Scientist: The target is Mini-ribonuclease 3 from Thermotoga: MEKLFRFEAEPEKLPPAVLAYLGDAVLELIFRSRFTGDYRMSVIHERVKEHTSKHGQAWMLENIWNLLDEREQEIVKRAMNSKAAKRHGNDPTYRKSTGFEALIGYLFLKREFDRIEELLRVVMDLESLRKKNPGGSAQE

The starting minibinder is: QEYFGFSERQLRDLLNDPEYRAFYLRAYRLFLRRARREAKDGGSETRRERRREERRIRRYEEIIKFLERLERQ

Backbone model:
Amino acid sequence: MEKLFRFEAEPEKLPPAVLAYLGDAVLELIFRSRFTGDYRMSVIHERVKEHTSKHGQAWMLENIWNLLDEREQEIVKRAMNSKAAKRHGNDPTYRKSTGFEALIGYLFLKREFDRIEELLRVVMDLESLRKKNPGGSAQE
Amino acid sequence: QEYFGFSERQLRDLLNDPEYRAFYLRAYRLFLRRARREAKDGGSETRRERRREERRIRRYEEIIKFLERLERQ
């Protein structure tokens, strides 16, 4: 499978838009694959959209921000400040989603697949915890 | 410093939700262990790279100490 992909030794030198473009596809593939077990397309589509929408990706970025190293944070910041990220009326949610996608594209091109997995596992496990206890402390 | 870049919502959750706090404490401990292993195995090739990894490790350690203080109430 990996022979079908091109990787990059220095993906930090690529334009942020290129990184985000790739990251969008990587995330879509991951979540579509993860939710095929639901069988019904309407359920699969909704589950995937929860994770690939600008709001879902912005939420994921917020919850992993402090787990990122300085290089990873710089990739995100550069993408959030790029021309591509600002073309949607400088919407902060769109900028964050572009930043998250650029991070994933960067990690993919460096072959950091275990890093992608561990970061996504944190947010998916957190999502599961929050669904079991909506609002958490507010319910008590 | 106790700001660590958490949002106000995240800080409220860490203060008021023991399950949320326990979840993040486990996550930071796992990531710290990995970061230390990578630093020991020669993942940093330059002085700048080595110092960046050291700063990340210190940041994880400080966040873990903060979360442990919250556990003590």
């Amino acid at each position: 499978m990996e022979k079908l992909f091109r990787f990059e030794a220095e993906p930090e030198k690529l334009p942020p838009a290129v990184l985000a473009y790739l990251g969008d596809a990587v995330l879509e593939l991951i979540f579509r694959s993860r939710f095929t077990g639901d069988y019904r397309m309407s359920v699969i589509h909704e589950r995937v959209k929860e994770h690939t929408s600008k709001h879902g990706q912005a939420w994921m970025l917020e919850n992993i921000w402090n787990l990122l190293d300085e290089r990873e944070q710089e990739i995100v910041k550069r993408a959030m400040n790029s021309k591509a990220a600002k073309r949607h009326g400088n919407d902060p949610t769109y900028r964050k989603s572009t930043g998250f996608e650029a991070l994933i594209g960067y990690l993919f091109l460096k072959r950091e697949f275990d890093r992608i997995e561990e970061l996504l596992r944190v947010v998916m496990d957190l999502e599961s915890l929050r669904k079991k206890n909506p609002g958490g402390s507010a319910q008590e | 410093q106790e700001y660590f870049g958490f949002s106000e919502r995240q800080l409220r959750d860490l203060l008021n939700d023991p399950e949320y706090r326990a979840f993040y404490l486990r996550a930071y401990r796992l990531f710290l262990r990995r970061a230390r292993r990578e630093a020991k195995d020669g993942g940093s090739e330059t002085r700048r790279e080595r110092r960046r990894e050291e700063r990340r490790i210190r940041r994880y350690e400080e966040i873990i100490k903060f979360l442990e203080r919250l556990e003590r109430q």

Colleague: All structures and binding effects here are computed, not measured, and may be mistaken.

Scientist: What does I63L do, in the binder's third helix?

Colleague: It ranks about the same, so the starting sequence remains the working design. Ile63 only grazes the target's Asn66, whereas leucine rests against it. Binder Arg52 also finds salt bridges, without any net predicted benefit.

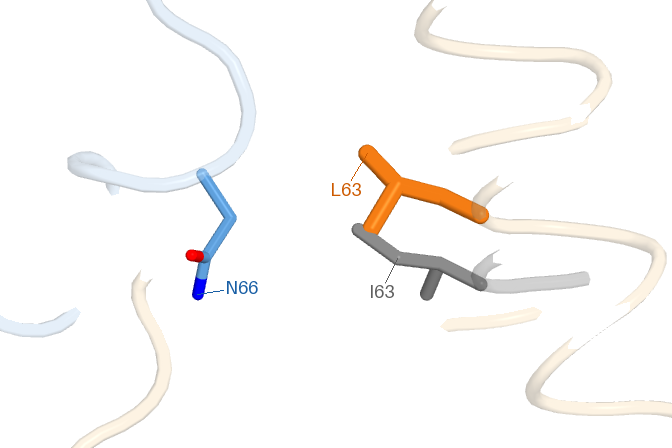
I63L beside target Asn66, with the old side chain gray, the new one orange and the target blue. These views use one predicted model apiece and draw its polar contacts as dashes; only those that persist from model to model count as bonds in the text.

Scientist: And D13E, in the first helix?

Colleague: That is a predicted gain, and it becomes the working design. Oddly, Asp13 forms a salt bridge with target Arg130, while the longer glutamate has no lasting partner. The benefit may be indirect: glutamate suits helices better, and binder Arg9, Tyr20 and Ile63 pick up contacts.

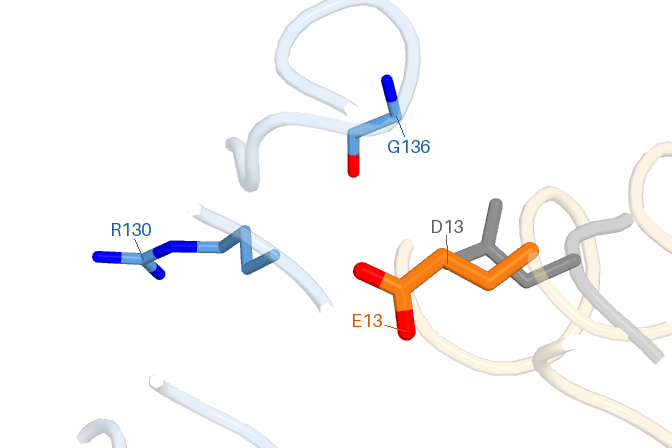
D13E with target Arg130 and Gly136.

Scientist: How does Y24H/R34F fare, in the second helix?

Colleague: It ranks far worse, with no reliable binding pose. In the working design, Tyr24 hydrogen-bonds to target Asn63 and lies against Leu126, while binder Arg34 pairs with target Glu118. Histidine is smaller than tyrosine and phenylalanine has no charge, so either could be responsible.

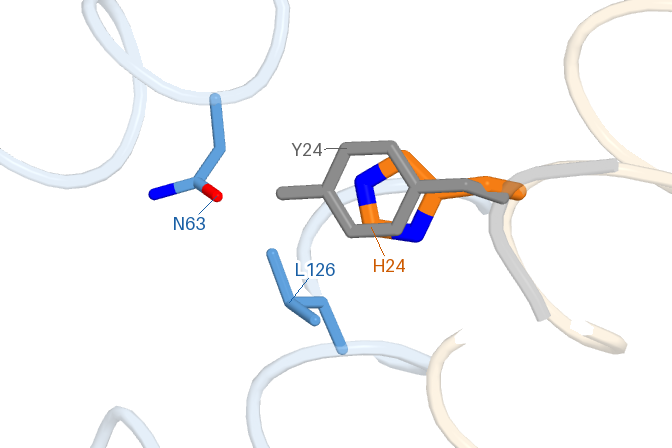
Y24H with target Asn63 and Leu126.

Scientist: What about F31Y/Y60F, which adds one hydroxyl and removes another?

Colleague: A large predicted loss, and the binder cannot be placed with confidence. Its Phe31 sits among target Leu67, Glu118, Leu119 and Val122, a mostly greasy patch where a hydroxyl may be costly to bury. Binder Tyr60 hydrogen-bonds to the backbone of target Leu67, which a phenylalanine ring cannot do. This candidate doesn't separate the effects.

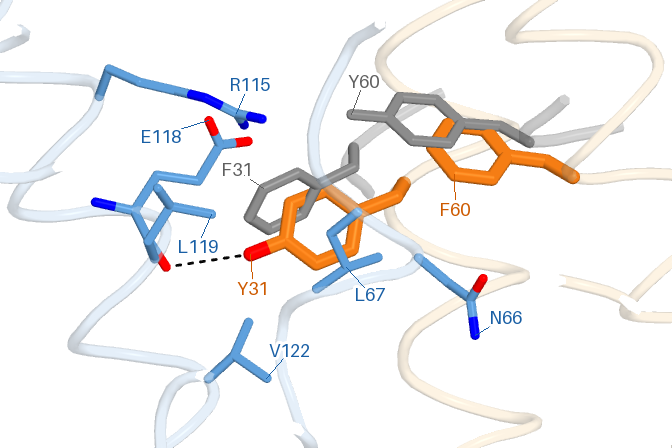
F31Y/Y60F with target Leu67, Glu118, Leu119 and Val122.

Scientist: Suppose the third helix takes R55Q/Y60T.

Colleague: That is expected to be a much weaker binder, and its pose is uncertain. Glutamine cannot reproduce the salt bridge from binder Arg55 to target Glu70, and threonine is probably too short to cover target Leu67 as Tyr60 does. Either change could matter.

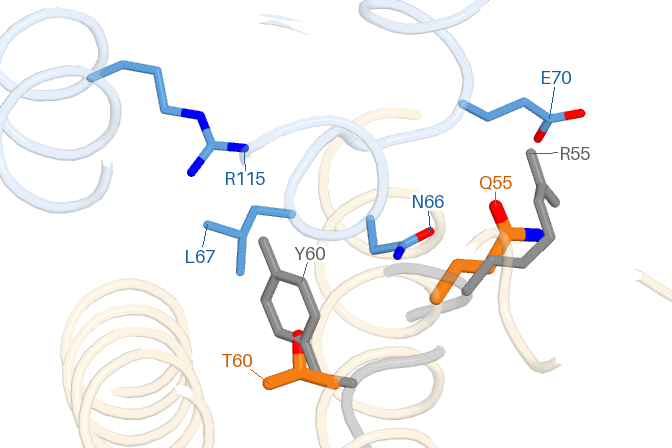
R55Q/Y60T with target Leu67 and Glu70.

Scientist: What happens with R9S, in the first helix?

Colleague: It is computed to be unfavorable. Binder Arg9 makes a salt bridge with target Glu62 and a hydrogen bond with Asn63, and serine holds neither. Binder Tyr20 also slips off target Leu129. With nothing gained in return, those losses may explain the drop.

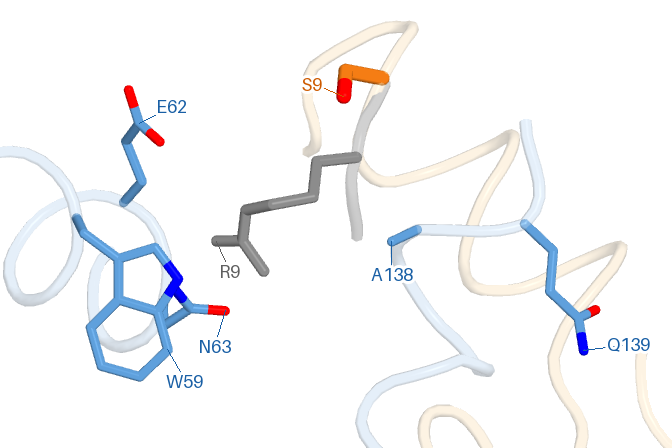
R9S with target Trp59, Glu62 and Asn63.

Scientist: And R59S, in the third helix?

Colleague: The modelled interface deteriorates sharply, leaving no trustworthy pose. Binder Arg59 donates a hydrogen bond to target Asn66. Serine can donate too, but probably lacks the reach, and it gives up the positive charge.

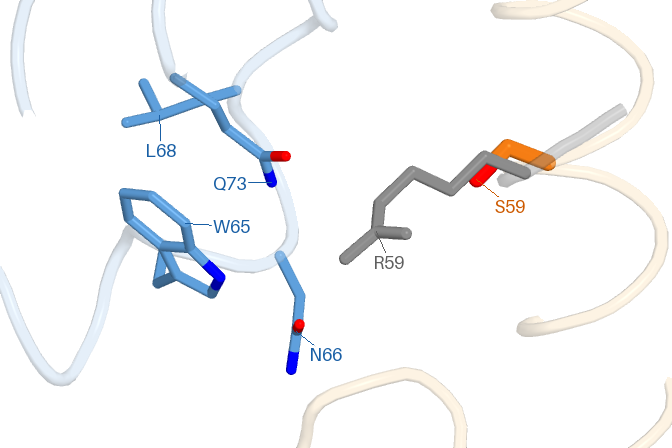
R59S with target Trp65, Asn66 and Leu68.

Scientist: How does A27V/R48D compare?

Colleague: It ranks better, and both mutations enter the working design. In the second helix, Ala27 has no stable contact, but valine reaches target Leu67 and Val122, apparently filling a hydrophobic gap. Binder position 48, in the third helix, has no regular target partner either way. Valine is the easier explanation, though the charge reversal could contribute.

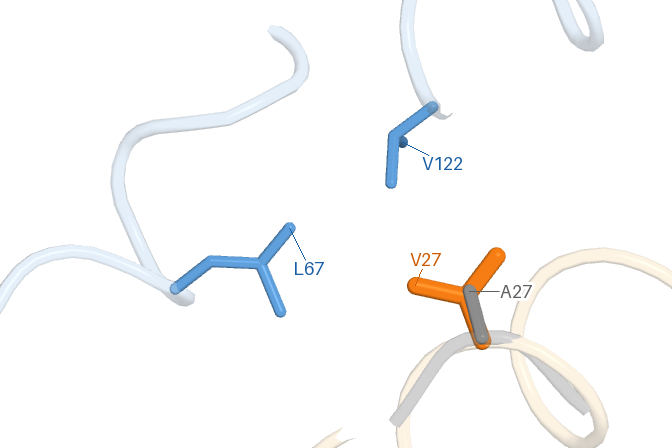
A27V with target Leu67 and Val122.

Scientist: What comes of Y20H/Y60F?

Colleague: The ranking hardly moves, so neither is kept. In the second helix, His20 retains tyrosine's contact with target Leu129 but loses Leu126. Binder Phe60 still covers target Leu67 without the hydrogen bond. That hydroxyl seems dispensable here, which casts suspicion on F31Y in the earlier pair, although the background differs.

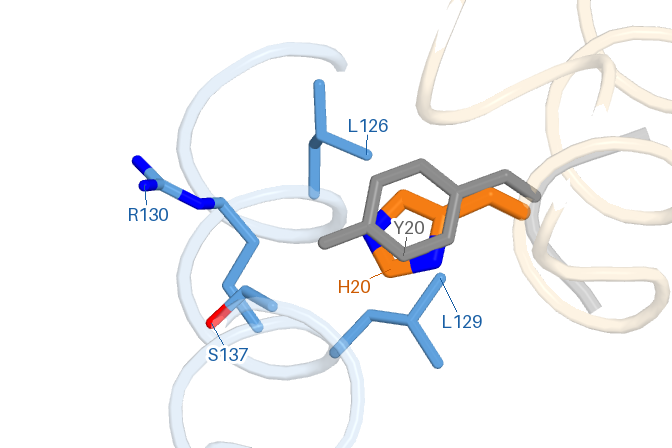
Y20H with target Leu126 and Leu129.

Scientist: And E19V/R34H, toward opposite ends of the second helix?

Colleague: It is computed to be neutral, and the working design stands. Valine keeps Glu19's packing against target Leu129 but drops its hydrogen bond to Asn133. Histidine replaces Arg34's salt bridge to target Glu118 with a hydrogen bond. Binder Glu13 also pairs with target Arg130, so gains and losses may cancel.

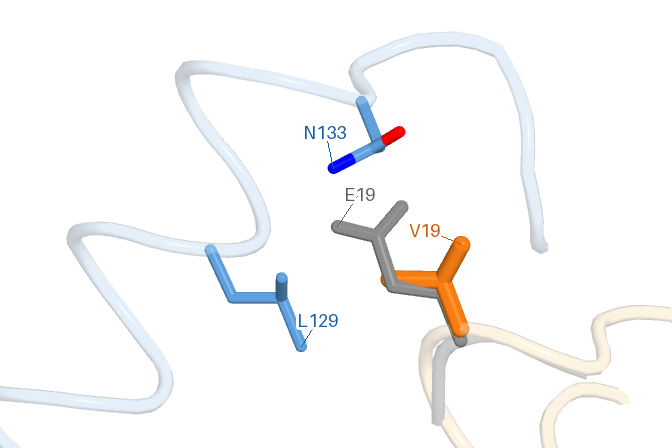
E19V with target Leu129 and Asn133.

Scientist: What if three aromatics in that helix change, with Y20W/Y28E/F31A?

Colleague: The candidate ranks far worse, and the binder shifts on the target. Trp20 adds target Trp59 and Asn63 to tyrosine's contacts. However, Glu28 keeps only target Asn66, losing Leu67, and Ala31 keeps only Leu67, losing Glu118 and Val122. Stripping rings from the hydrophobic patch plausibly outweighs anything tryptophan adds.

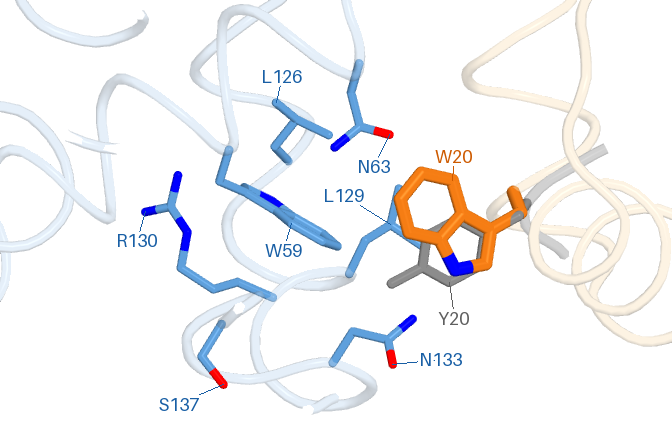
Y20W with target Trp59, Asn63, Leu126 and Leu129.

Scientist: What does V27G do alone?

Colleague: It is computed to be strongly unfavorable, and no dependable pose emerges. Glycine removes the side chain that meets target Leu67 and Val122. Since alanine supports a pose without those contacts, glycine's tendency to loosen helices may add to the damage.

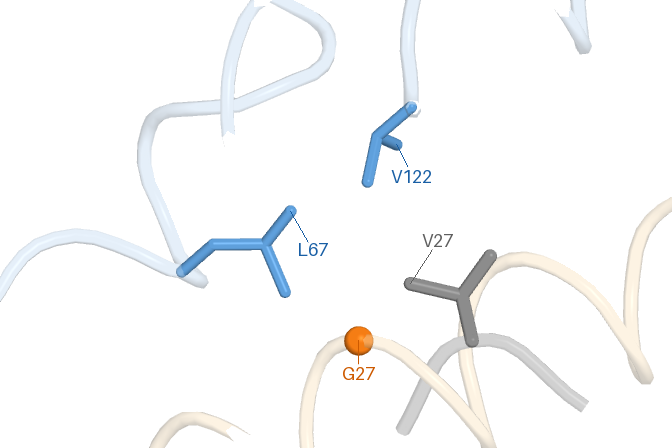
V27G with target Leu67 and Val122.

Scientist: How about R9A/Y24W/R59K, one mutation in each helix?

Colleague: The modelled interface improves, and all three join the working design. Trp24 trades tyrosine's hydrogen bond to target Asn63 and contact with Leu126 for packing against Asn63 and Val122. Lys59, long and positive like arginine, preserves hydrogen bonds to the target backbone at Asn66 and Leu68. Ala9 gives up arginine's contacts, much as serine does, so that loss is affordable here. Binder Glu13 also pairs with target Arg130. The larger ring may help, but no mutation can be credited alone.

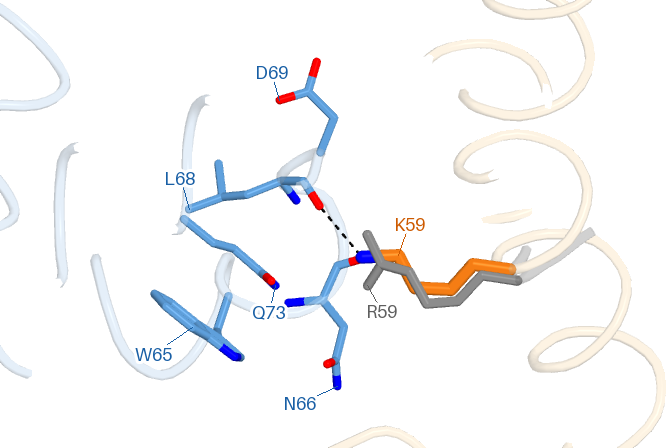
R59K with target Asn66 and Leu68.

Scientist: What is the effect of L11V/Y28N?

Colleague: There is no clear predicted change, and it isn't adopted. Binder position 11, in the first helix, has no persistent target contact with either residue. Asn28 only brushes target Asn66 and Leu67, which tyrosine covers. Binder Phe6 and Trp24 now meet target Asn66, perhaps compensating.

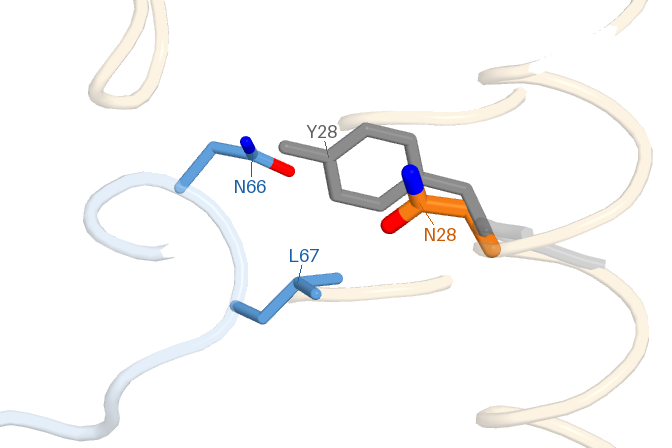
Y28N with target Asn66 and Leu67.

Scientist: And E2R/E61Q/I63T?

Colleague: It ranks level with the working design, which stays. Binder positions 2, in the opening loop, and 61, in the third helix, engage the target neither before nor after. Thr63 turns isoleucine's glancing contact with target Asn66 into a hydrogen bond. As with leucine, a closer contact here brings no evident reward.

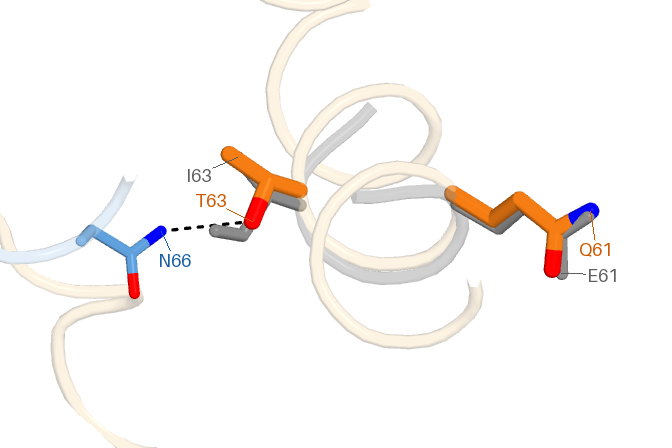
E61Q/I63T with target Asn66.

Scientist: What about W24Q/L25D/Y28N, clustered in the second helix?

Colleague: A large predicted loss, with the binder in a different pose. Gln24 and Asn28 lose the contacts their aromatic predecessors make with target Asn63, Val122, Asn66 and Leu67. Binder position 25 has no settled contact either way. Y28N is tolerated alongside L11V, so suspicion falls on losing tryptophan, on aspartate disturbing the helix, or on the combination.

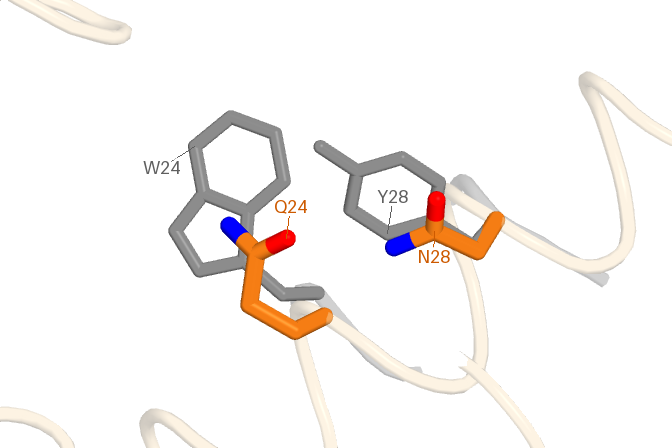
W24Q/Y28N, with the old binder overlaid on the new pose and no target residue near enough to draw.

Scientist: How does F4Y/K59E do?

Colleague: It is expected to be a weaker binder and is set aside. In the opening loop, Phe4's backbone hydrogen bond to target Asn66 fades to a faint contact with tyrosine. Glu59 loses lysine's bonds to the target backbone at Asn66 and Leu68, as a carboxylate cannot donate to carbonyls. That fits the serine result, though F4Y may share the blame.

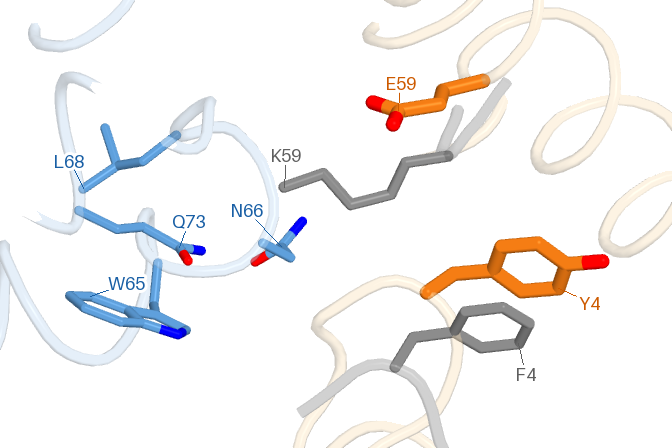
F4Y/K59E with target Asn66 and Leu68.

Scientist: Which design comes out best overall?

Colleague: The one carrying R9A/D13E/Y24W/A27V/R48D/R59K. It ranks far better than the start, with a confidently modelled interface: QEYFGFSEAQLRELLNDPEYRAFWLRVYRLFLRRARREAKDGGSETRDERRREERRIRKYEEIIKFLERLERQ

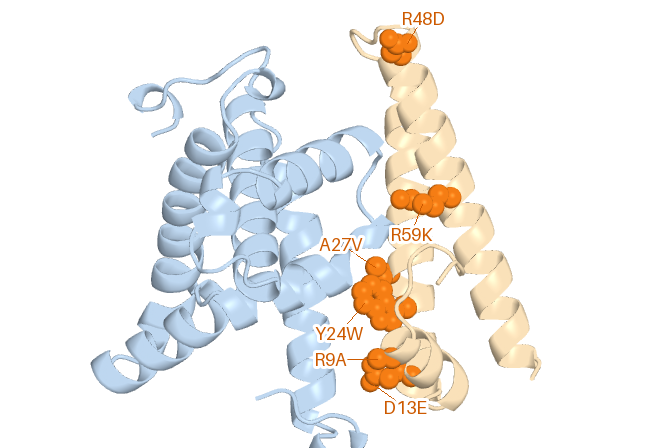
The final complex, with the target pale blue, the binder pale orange and side chains that differ from the start as orange spheres.

Scientist: So what does this target want from a binder?

Colleague: The predictions favor a second helix that lays hydrophobic side chains along target Leu67, Val122, Leu126 and Leu129. On the binder, that means Phe23, which is never varied, a large aromatic at 24, valine at 27 and phenylalanine at 31, supported by rings at 20 and 28.

Beside that patch, they favor a long, positive donor at binder position 59 for the target backbone at Asn66 and Leu68, and an aromatic at 60 over target Leu67. The binder's Glu13, Arg34 and Arg55 pair with target Arg130, Glu118 and Glu70, though not every salt bridge appears essential. Binder positions 19 and 63 look permissive.

They argue against glycine at binder position 27, short or acidic residues at 59, and replacing several central aromatics with small or polar side chains. More tentatively, avoid a hydroxyl on the ring at 31.